The target was glutaredoxin 2 from Thermovibrio.

Target sequence: MRLLFFSSARCSVCEPLKEKVKAAAEEFGVEFKELPLEQFPQEAAQRLIFSAPTVVAEEEGRELRRWSGVFSVESVREFLRRYKS

Starting nanobody, numbered sequentially along the chain: QVQLVESGGGLVQAGGSLRLSCVVSGSSFNFLFVGWYRQAPGKQRELVAAINYDGDTIYVDSVKGRFTISKDNAKKTVYLQMNSLKPEDTADYFCNLRLRRLFLSQVWGQGTQVTVSS

Predicted complex (target, then binder):
């Protein structure tokens, strides 16, 4: 399983949120990858990423869950805890 | 039970236009996304365009500037306006709905054929 963090240069909250989500991924031994929308527009389109920030948890190309807009890092941690338990 | 019915396909000459419709019936028009996909013979089904409930849109590069996705909530309909059609746009076109409550749940229509002659 890995977390994809879709970010944007126009997203002021993305940098601090990215660092927190990355730390959560590391806590559970989960791969973390940042995908800025400006650099990866087709990757974002293919996963139906309409805006930043958006976090996608995926396993072998299959989406397990996403968080978009306003969400807490604790909700991401709760998902990772449940999945890795 | 949700059903999707596509219409508006047909035969058109290159450079022409078609407007596809996807009518949602059988439940509320409360979705996360509606997407238009296409599948040419012998190829995998591919995303063309998508629209979320708030009206934000996504297009793949091959159709940007030529295709426009839109919706009419009162008619429970999602449209794909296809302009400047090319022979490579020839495919079966399908709409796909992702439900708000069950993100992993999706519904497909039966498709509508678009054929673009040179």
């Amino acid at each position: 399983m890995r977390l994809l963090f879709f970010s944007s240069a126009r997203c002021s909250v993305c940098e601090p949120l990215k660092e927190k989500v990355k730390a959560a991924a590391e806590e559970f031994g989960v791969e973390f990858k940042e995908l800025p929308l400006e650099q990866f527009p087709q990757e974002a389109a293919q996963r139906l990423i309409f805006s930043a920030p958006t976090v996608v948890a995926e396993e072998e190309g299959r989406e397990l869950r996403r968080w978009s807009g306003v969400f807490s890092v604790e909700s991401v941690r709760e998902f990772l805890r449940r999945y890795k338990s | 039970q949700v059903q999707l019915v596509e219409s508006g396909g047909g035969l058109v000459q290159a450079g022409g236009s078609l407007r596809l419709s996807c009518v949602v019936s059988g439940s509320s028009f409360n979705f996360l996304f509606v997407g238009w996909y296409r599948q040419a013979p012998g190829k995998q089904r591919e995303l063309v365009a998508a629209i979320n409930y708030d009206g934000d849109t996504i297009y793949v590069d091959s159709v940007k500037g030529r295709f426009t996705i839109s919706k009419d909530n009162a008619k429970k309909t999602v449209y794909l306006q296809m302009n400047s059609l090319k022979p490579e746009d020839t495919a079966d076109y399908f709409c796909n709905l992702r439900l708000r409550r069950l993100f992993l749940s999706q519904v497909w229509g039966q498709g509508t054929q678009v054929t673009v002659s040179s």

Nothing here rests on binding measurements, and every structure and outcome is a prediction.

The first mutant was L102I/F103V, in the binder's CDR3. Leu102 had no stable contact, while Phe103 rested against target Glu63. The pair presumably made the binder superior to the starting design, and it became the current lead. Val103 stayed against Glu63, Ile102 grazed target Leu64, and binder Arg98 gained a salt bridge to Glu63. Beta-branched residues favor an extended backbone, which may have suited this target strand.

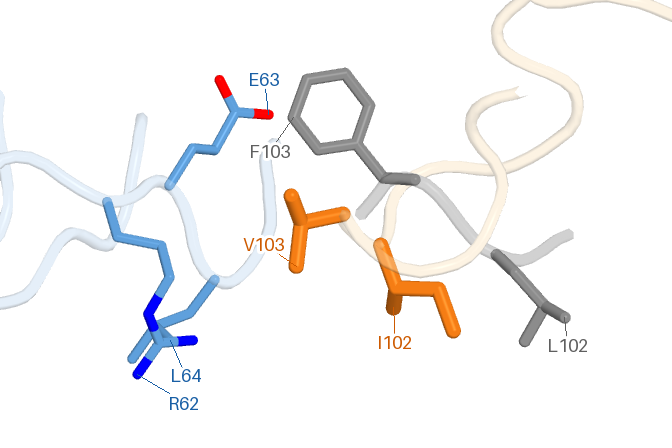
L102I/F103V near target Arg62, Glu63 and Leu64, with the old binder laid onto the new pose (old side chains gray, new ones orange, target residues blue). Dashes in these pictures mark polar contacts in a single prediction; a bond that most other predictions lack is treated as absent in the text.

N52D/R101G changed CDR2's Asn52, which lay against target Phe50, and CDR3's Arg101, whose backbone hydrogen-bonded to that of target Arg66. With these edits installed, the binder was predicted to be far inferior to the current lead. No reliable binding mode emerged. A charge beside an aromatic ring could have been costly, as could a floppy glycine at a backbone pairing.

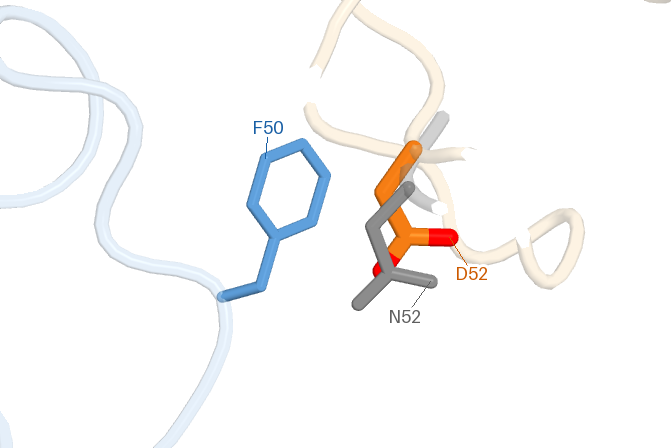
N52D beside target Phe50.

I58Y/R101E replaced Arg101 again, along with CDR2's Ile58, which nestled among target Ala45, Leu48, Ile49 and Phe50. This was likely a major setback. The model could not place the binder with confidence. Tyrosine may have been too bulky for that hydrophobic patch, although the charge reversal at 101 could also have been responsible.

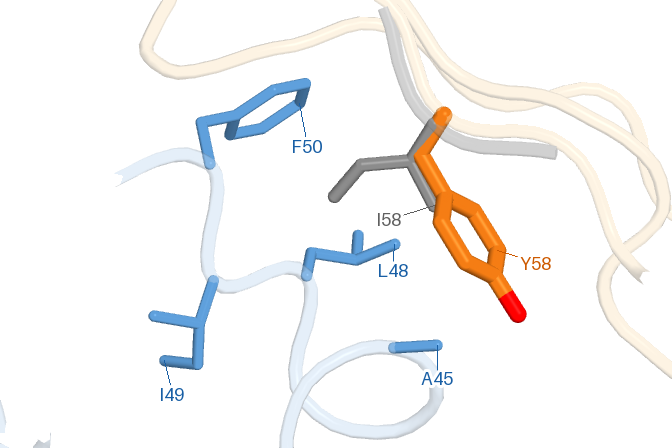
I58Y laid onto the earlier design's pose, with target Ala45, Leu48, Ile49 and Phe50.

In I51V/V103I, the outgoing Ile51 of CDR2 only brushed target Phe50, and Val103 sat against target Glu63. For binding, these edits presumably left the mutant inferior to the current lead. Val51 still brushed Phe50, while Ile103 leaned on target Leu64 instead. Such modest changes did not explain the result.

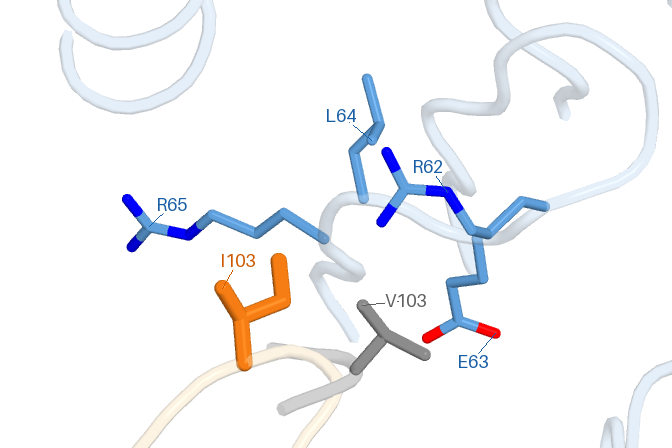
V103I alongside target Arg62, Glu63, Leu64 and Arg65.

F33L/N52I altered two neighbors of target Phe50: Asn52 and CDR1's Phe33, which also reached target Leu48 and Arg66. The resulting binder was expected to prove much weaker than the current lead. Its position on the target was uncertain. Leucine perhaps could not span the surface that the ring had covered, and isoleucine may have fitted poorly at 52.

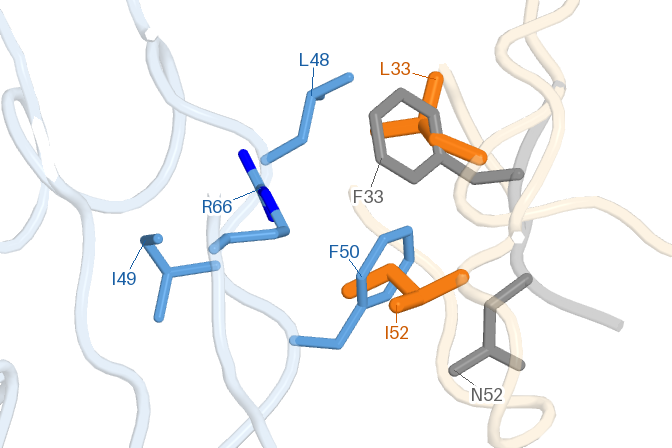
F33L/N52I laid onto the earlier design's pose, with target Leu48, Ile49, Phe50 and Arg66.

I51L/I58R swapped out Ile51, at the fringe of target Phe50, and Ile58, on the target's Ala45 and Leu48 to Phe50 patch. It was likely a large step backward. No trustworthy complex was obtained. Burying arginine's charge against hydrophobic residues seemed the likelier problem, though I51L was never tried alone.

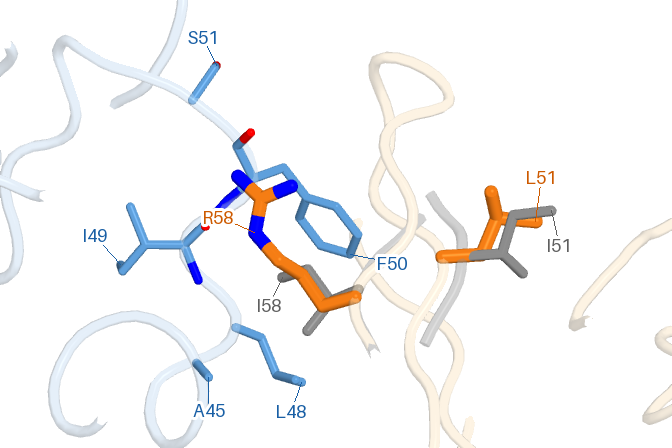
I51L/I58R laid onto the earlier design's pose, with target Ala45, Leu48, Ile49, Phe50 and Ser51.

F33Y/I51V added a hydroxyl to the ring touching target Leu48, Phe50 and Arg66, and trimmed the marginal Ile51. Binding was presumably poorer than with the current lead. The placement was again unreliable. The hydroxyl may have lacked room or a partner, but I51V had now appeared in two weaker mutants and could have contributed.

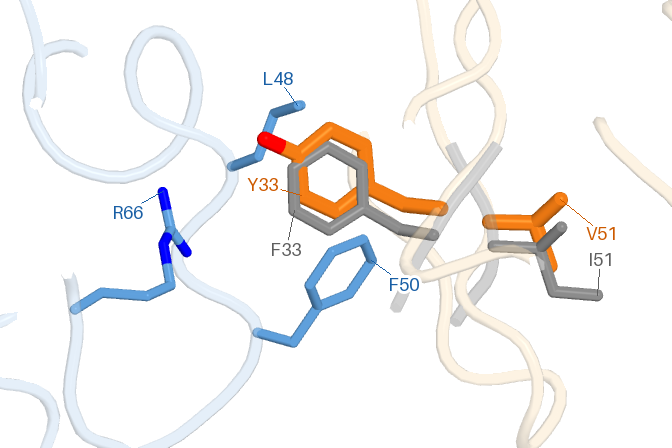
F33Y/I51V with target Leu48, Phe50 and Arg66.

N52D/R101Y revisited Asn52, on target Phe50, and Arg101, paired with the backbone of target Arg66. With both edits in place, the binder was predicted to be far inferior. It found no convincing orientation. Tyrosine could in principle have kept a backbone hydrogen bond, so either Asp52 was poorly tolerated or the arginine side chain itself mattered.

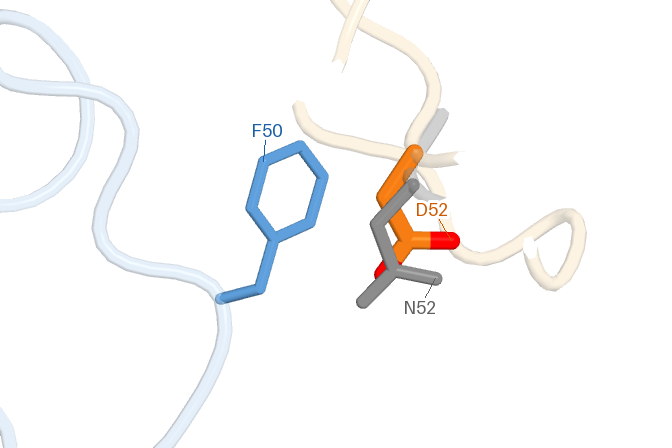
N52D next to target Phe50.

D56G/L104P changed CDR2's Asp56, which skimmed target Phe50, and CDR3's Leu104, which had no lasting contact. This was likely a large improvement, and it became the current lead, retaining L102I/F103V. Gly56 still only skimmed Phe50 and Pro104 made no stable contact, but binder Val103 now settled against target Leu64. Proline may have stiffened CDR3 in a useful shape, while glycine may have eased the CDR2 turn or removed an awkward charge. Their contributions could not be separated.

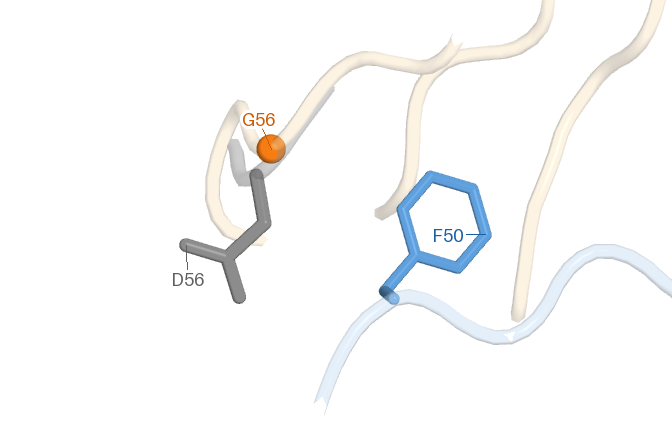
D56G near target Phe50.

I102P/V103Y came next. In the current lead, Ile102 lay against target Arg65, while Val103 touched target Leu64 and hydrogen-bonded to it backbone to backbone. The edits presumably made the binder far inferior. Tyr103 hydrogen-bonded to target Glu63 and spread over Glu63 to Arg66, but Pro102 lost contact and the backbone bonds at 101 and 103 disappeared. Extra side-chain contact apparently could not replace the strand pairing.

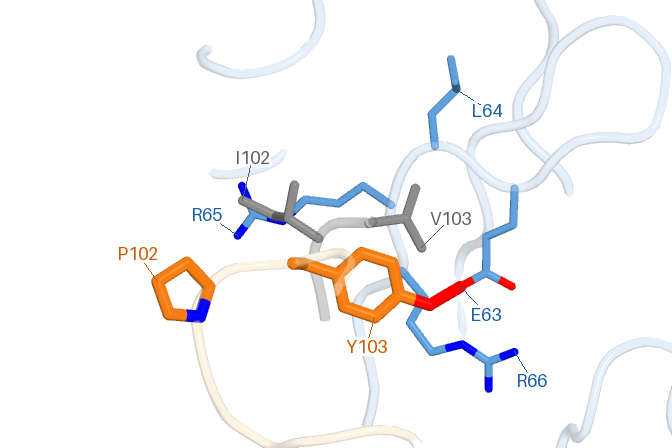
I102P/V103Y with target Glu63, Leu64, Arg65 and Arg66.

Y53S/I102P replaced CDR2's Tyr53, which had no consistent target contact, and Ile102, the partner of target Arg65. This binder was expected to prove much weaker than the current lead. Neither new residue engaged the target, Arg101 lost its backbone bond to target Arg66, and Val103 no longer leaned on target Leu64. Losses on both sides of 102 suggested that proline had distorted the strand.

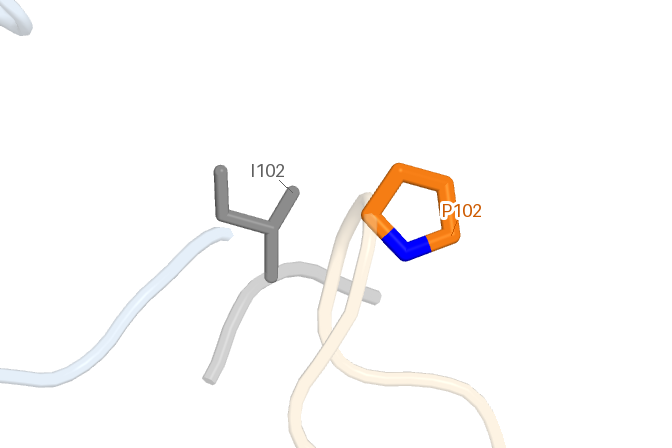
I102P with the old binder laid onto the new pose and no target residue close enough to draw.

L32M/D54N edited CDR1's Leu32 and CDR2's Asp54, neither in regular contact with the target. It was likely a setback. Met32 reached target Arg66 and Asn54 stayed clear, but Val103 lost its side-chain contact with target Leu64. The methionine may have nudged the interface and cost more than it added.

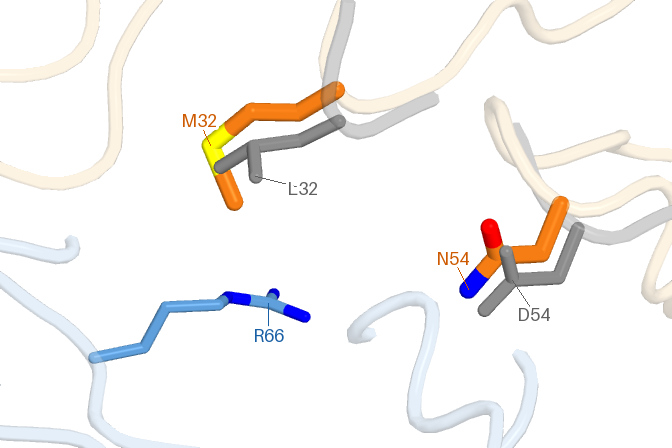
L32M/D54N with target Arg66.

V103Y/Q106D changed Val103, paired with target Leu64, and Gln106, a CDR3 residue with no persistent contact. Against the current lead, these edits presumably weakened binding greatly. Tyr103 only grazed Leu64, Asp106 made no stable contact, and the backbone bonds at 101 and 103 were gone. The larger ring, the new charge or both may have shifted CDR3.

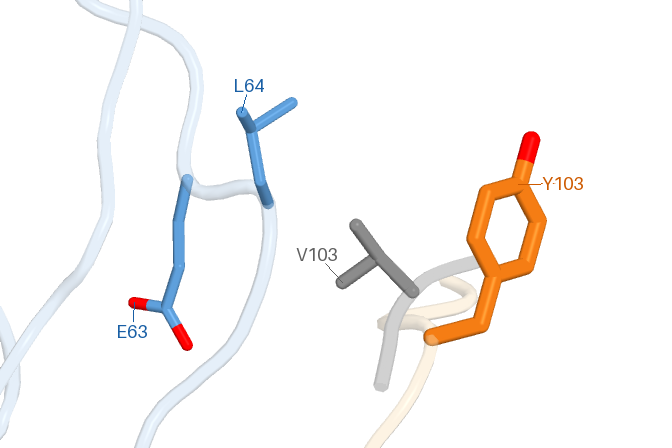
V103Y beside target Glu63 and Leu64.

R101G/I102P replaced Arg101, which both hydrogen-bonded to and lay against target Arg66, and Ile102, on target Arg65. With these installed, the binder was predicted to be far inferior. Both positions disengaged, and Val103 stopped resting on target Leu64. Glycine and proline are poor strand formers, which probably explained the loss.

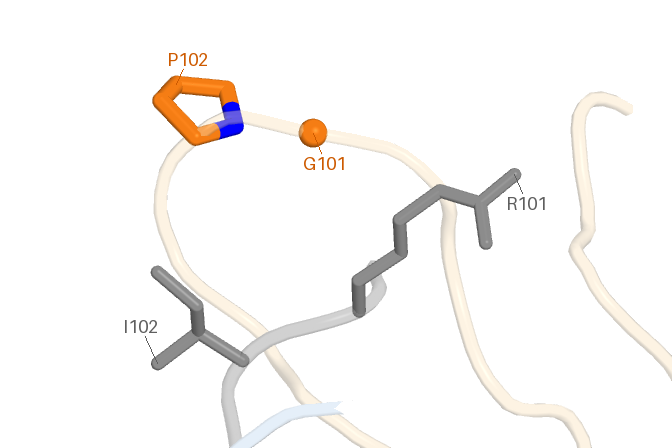
R101G/I102P with the old binder laid onto the new pose and no target residue within drawing range.

G56Y/T57M enlarged two CDR2 residues that lightly touched target Phe50. This was likely a severe setback. The model gave no dependable arrangement for the complex. Since aspartate and tyrosine at 56 both belonged to weaker designs, glycine may have suited this turn best, although Met57 clouded the comparison.

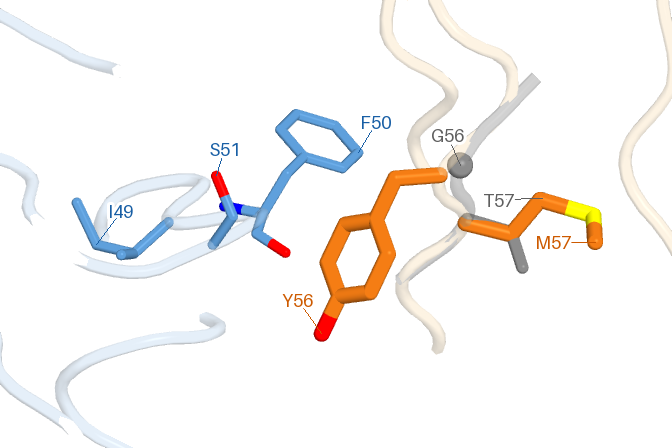
G56Y/T57M laid onto the earlier design's pose, with target Ile49, Phe50 and Ser51.

L32M/I102P combined edits at Leu32, which had no stable contact, and Ile102, against target Arg65. It presumably left the binder far below the current lead. Met32 just brushed target Arg66, Pro102 disengaged, and both the Arg101 backbone bond and Val103's side-chain contact with target Leu64 vanished. Every mutant carrying I102P had lost that bond, pointing to the proline as the cause.

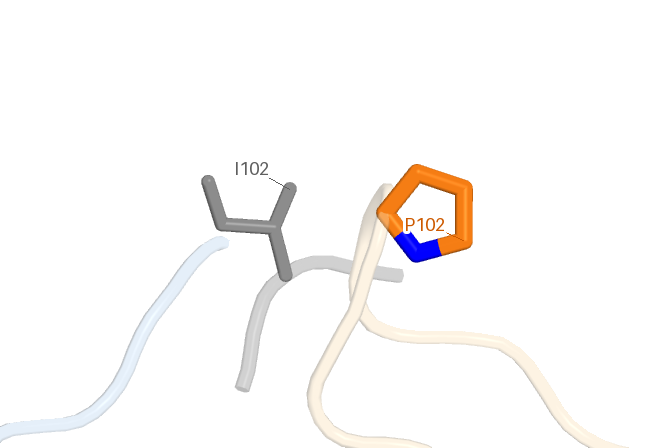
I102P with the old binder laid onto the new pose and no target residue near enough to show.

L32M/V103Y changed the same Leu32 along with Val103, the partner of target Leu64. The binder was expected to prove inferior to the current lead. Met32 lay against target Arg66, while Tyr103 kept the backbone bond to Leu64 and touched both Leu64 and target Phe79. Tyrosine was thus compatible with the pairing, which perhaps made this drop smaller than those of the other Tyr103 mutants. The contacts did not account for the drop itself.

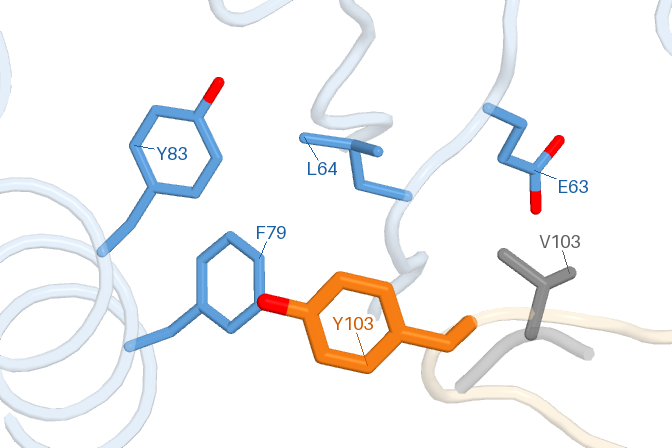
V103Y with target Glu63, Leu64, Phe79 and Tyr83.

The best design overall carried D56G/L102I/F103V/L104P. It was predicted to bind far better than the starting nanobody, with moderate confidence in the modelled interface.

Final sequence: QVQLVESGGGLVQAGGSLRLSCVVSGSSFNFLFVGWYRQAPGKQRELVAAINYDGGTIYVDSVKGRFTISKDNAKKTVYLQMNSLKPEDTADYFCNLRLRRIVPSQVWGQGTQVTVSS

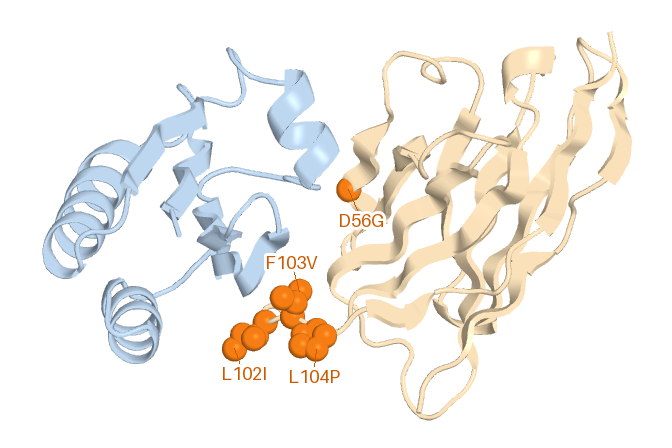
The whole final complex, with the target pale blue, the binder pale orange and side chains that differ from the start as orange spheres.

The predictions favored a binder that held two parts of this target. On the hydrophobic patch of target Ala45, Leu48, Ile49 and Phe50, they favored an unsubstituted aromatic ring at binder 33, a neutral asparagine at 52 and a compact aliphatic isoleucine at 58. Framework Leu47 on target Leu48 and the hydrogen bond from binder Asp61 to target Gln42 rounded out that side, though neither was varied.

Along the target strand from Glu63 to Arg66, they favored an extended CDR3: Arg101 and Val103 for backbone pairing, and Ile102 against target Arg65. Binder Arg98 supplied a salt bridge to Glu63, despite sitting near the like charge of Arg66. Gly56 and Pro104 were favored as a pair, probably for loop shape.

The clearest thing to avoid was proline at 102. Charge or bulk at 58, replacements for Phe33, Asn52 or Arg101, larger residues at 56 or 103, Val51 and Met32 also accompanied weaker predicted binding, always alongside a second edit. Keeping the backbone pairing appeared to matter more than adding side-chain contacts.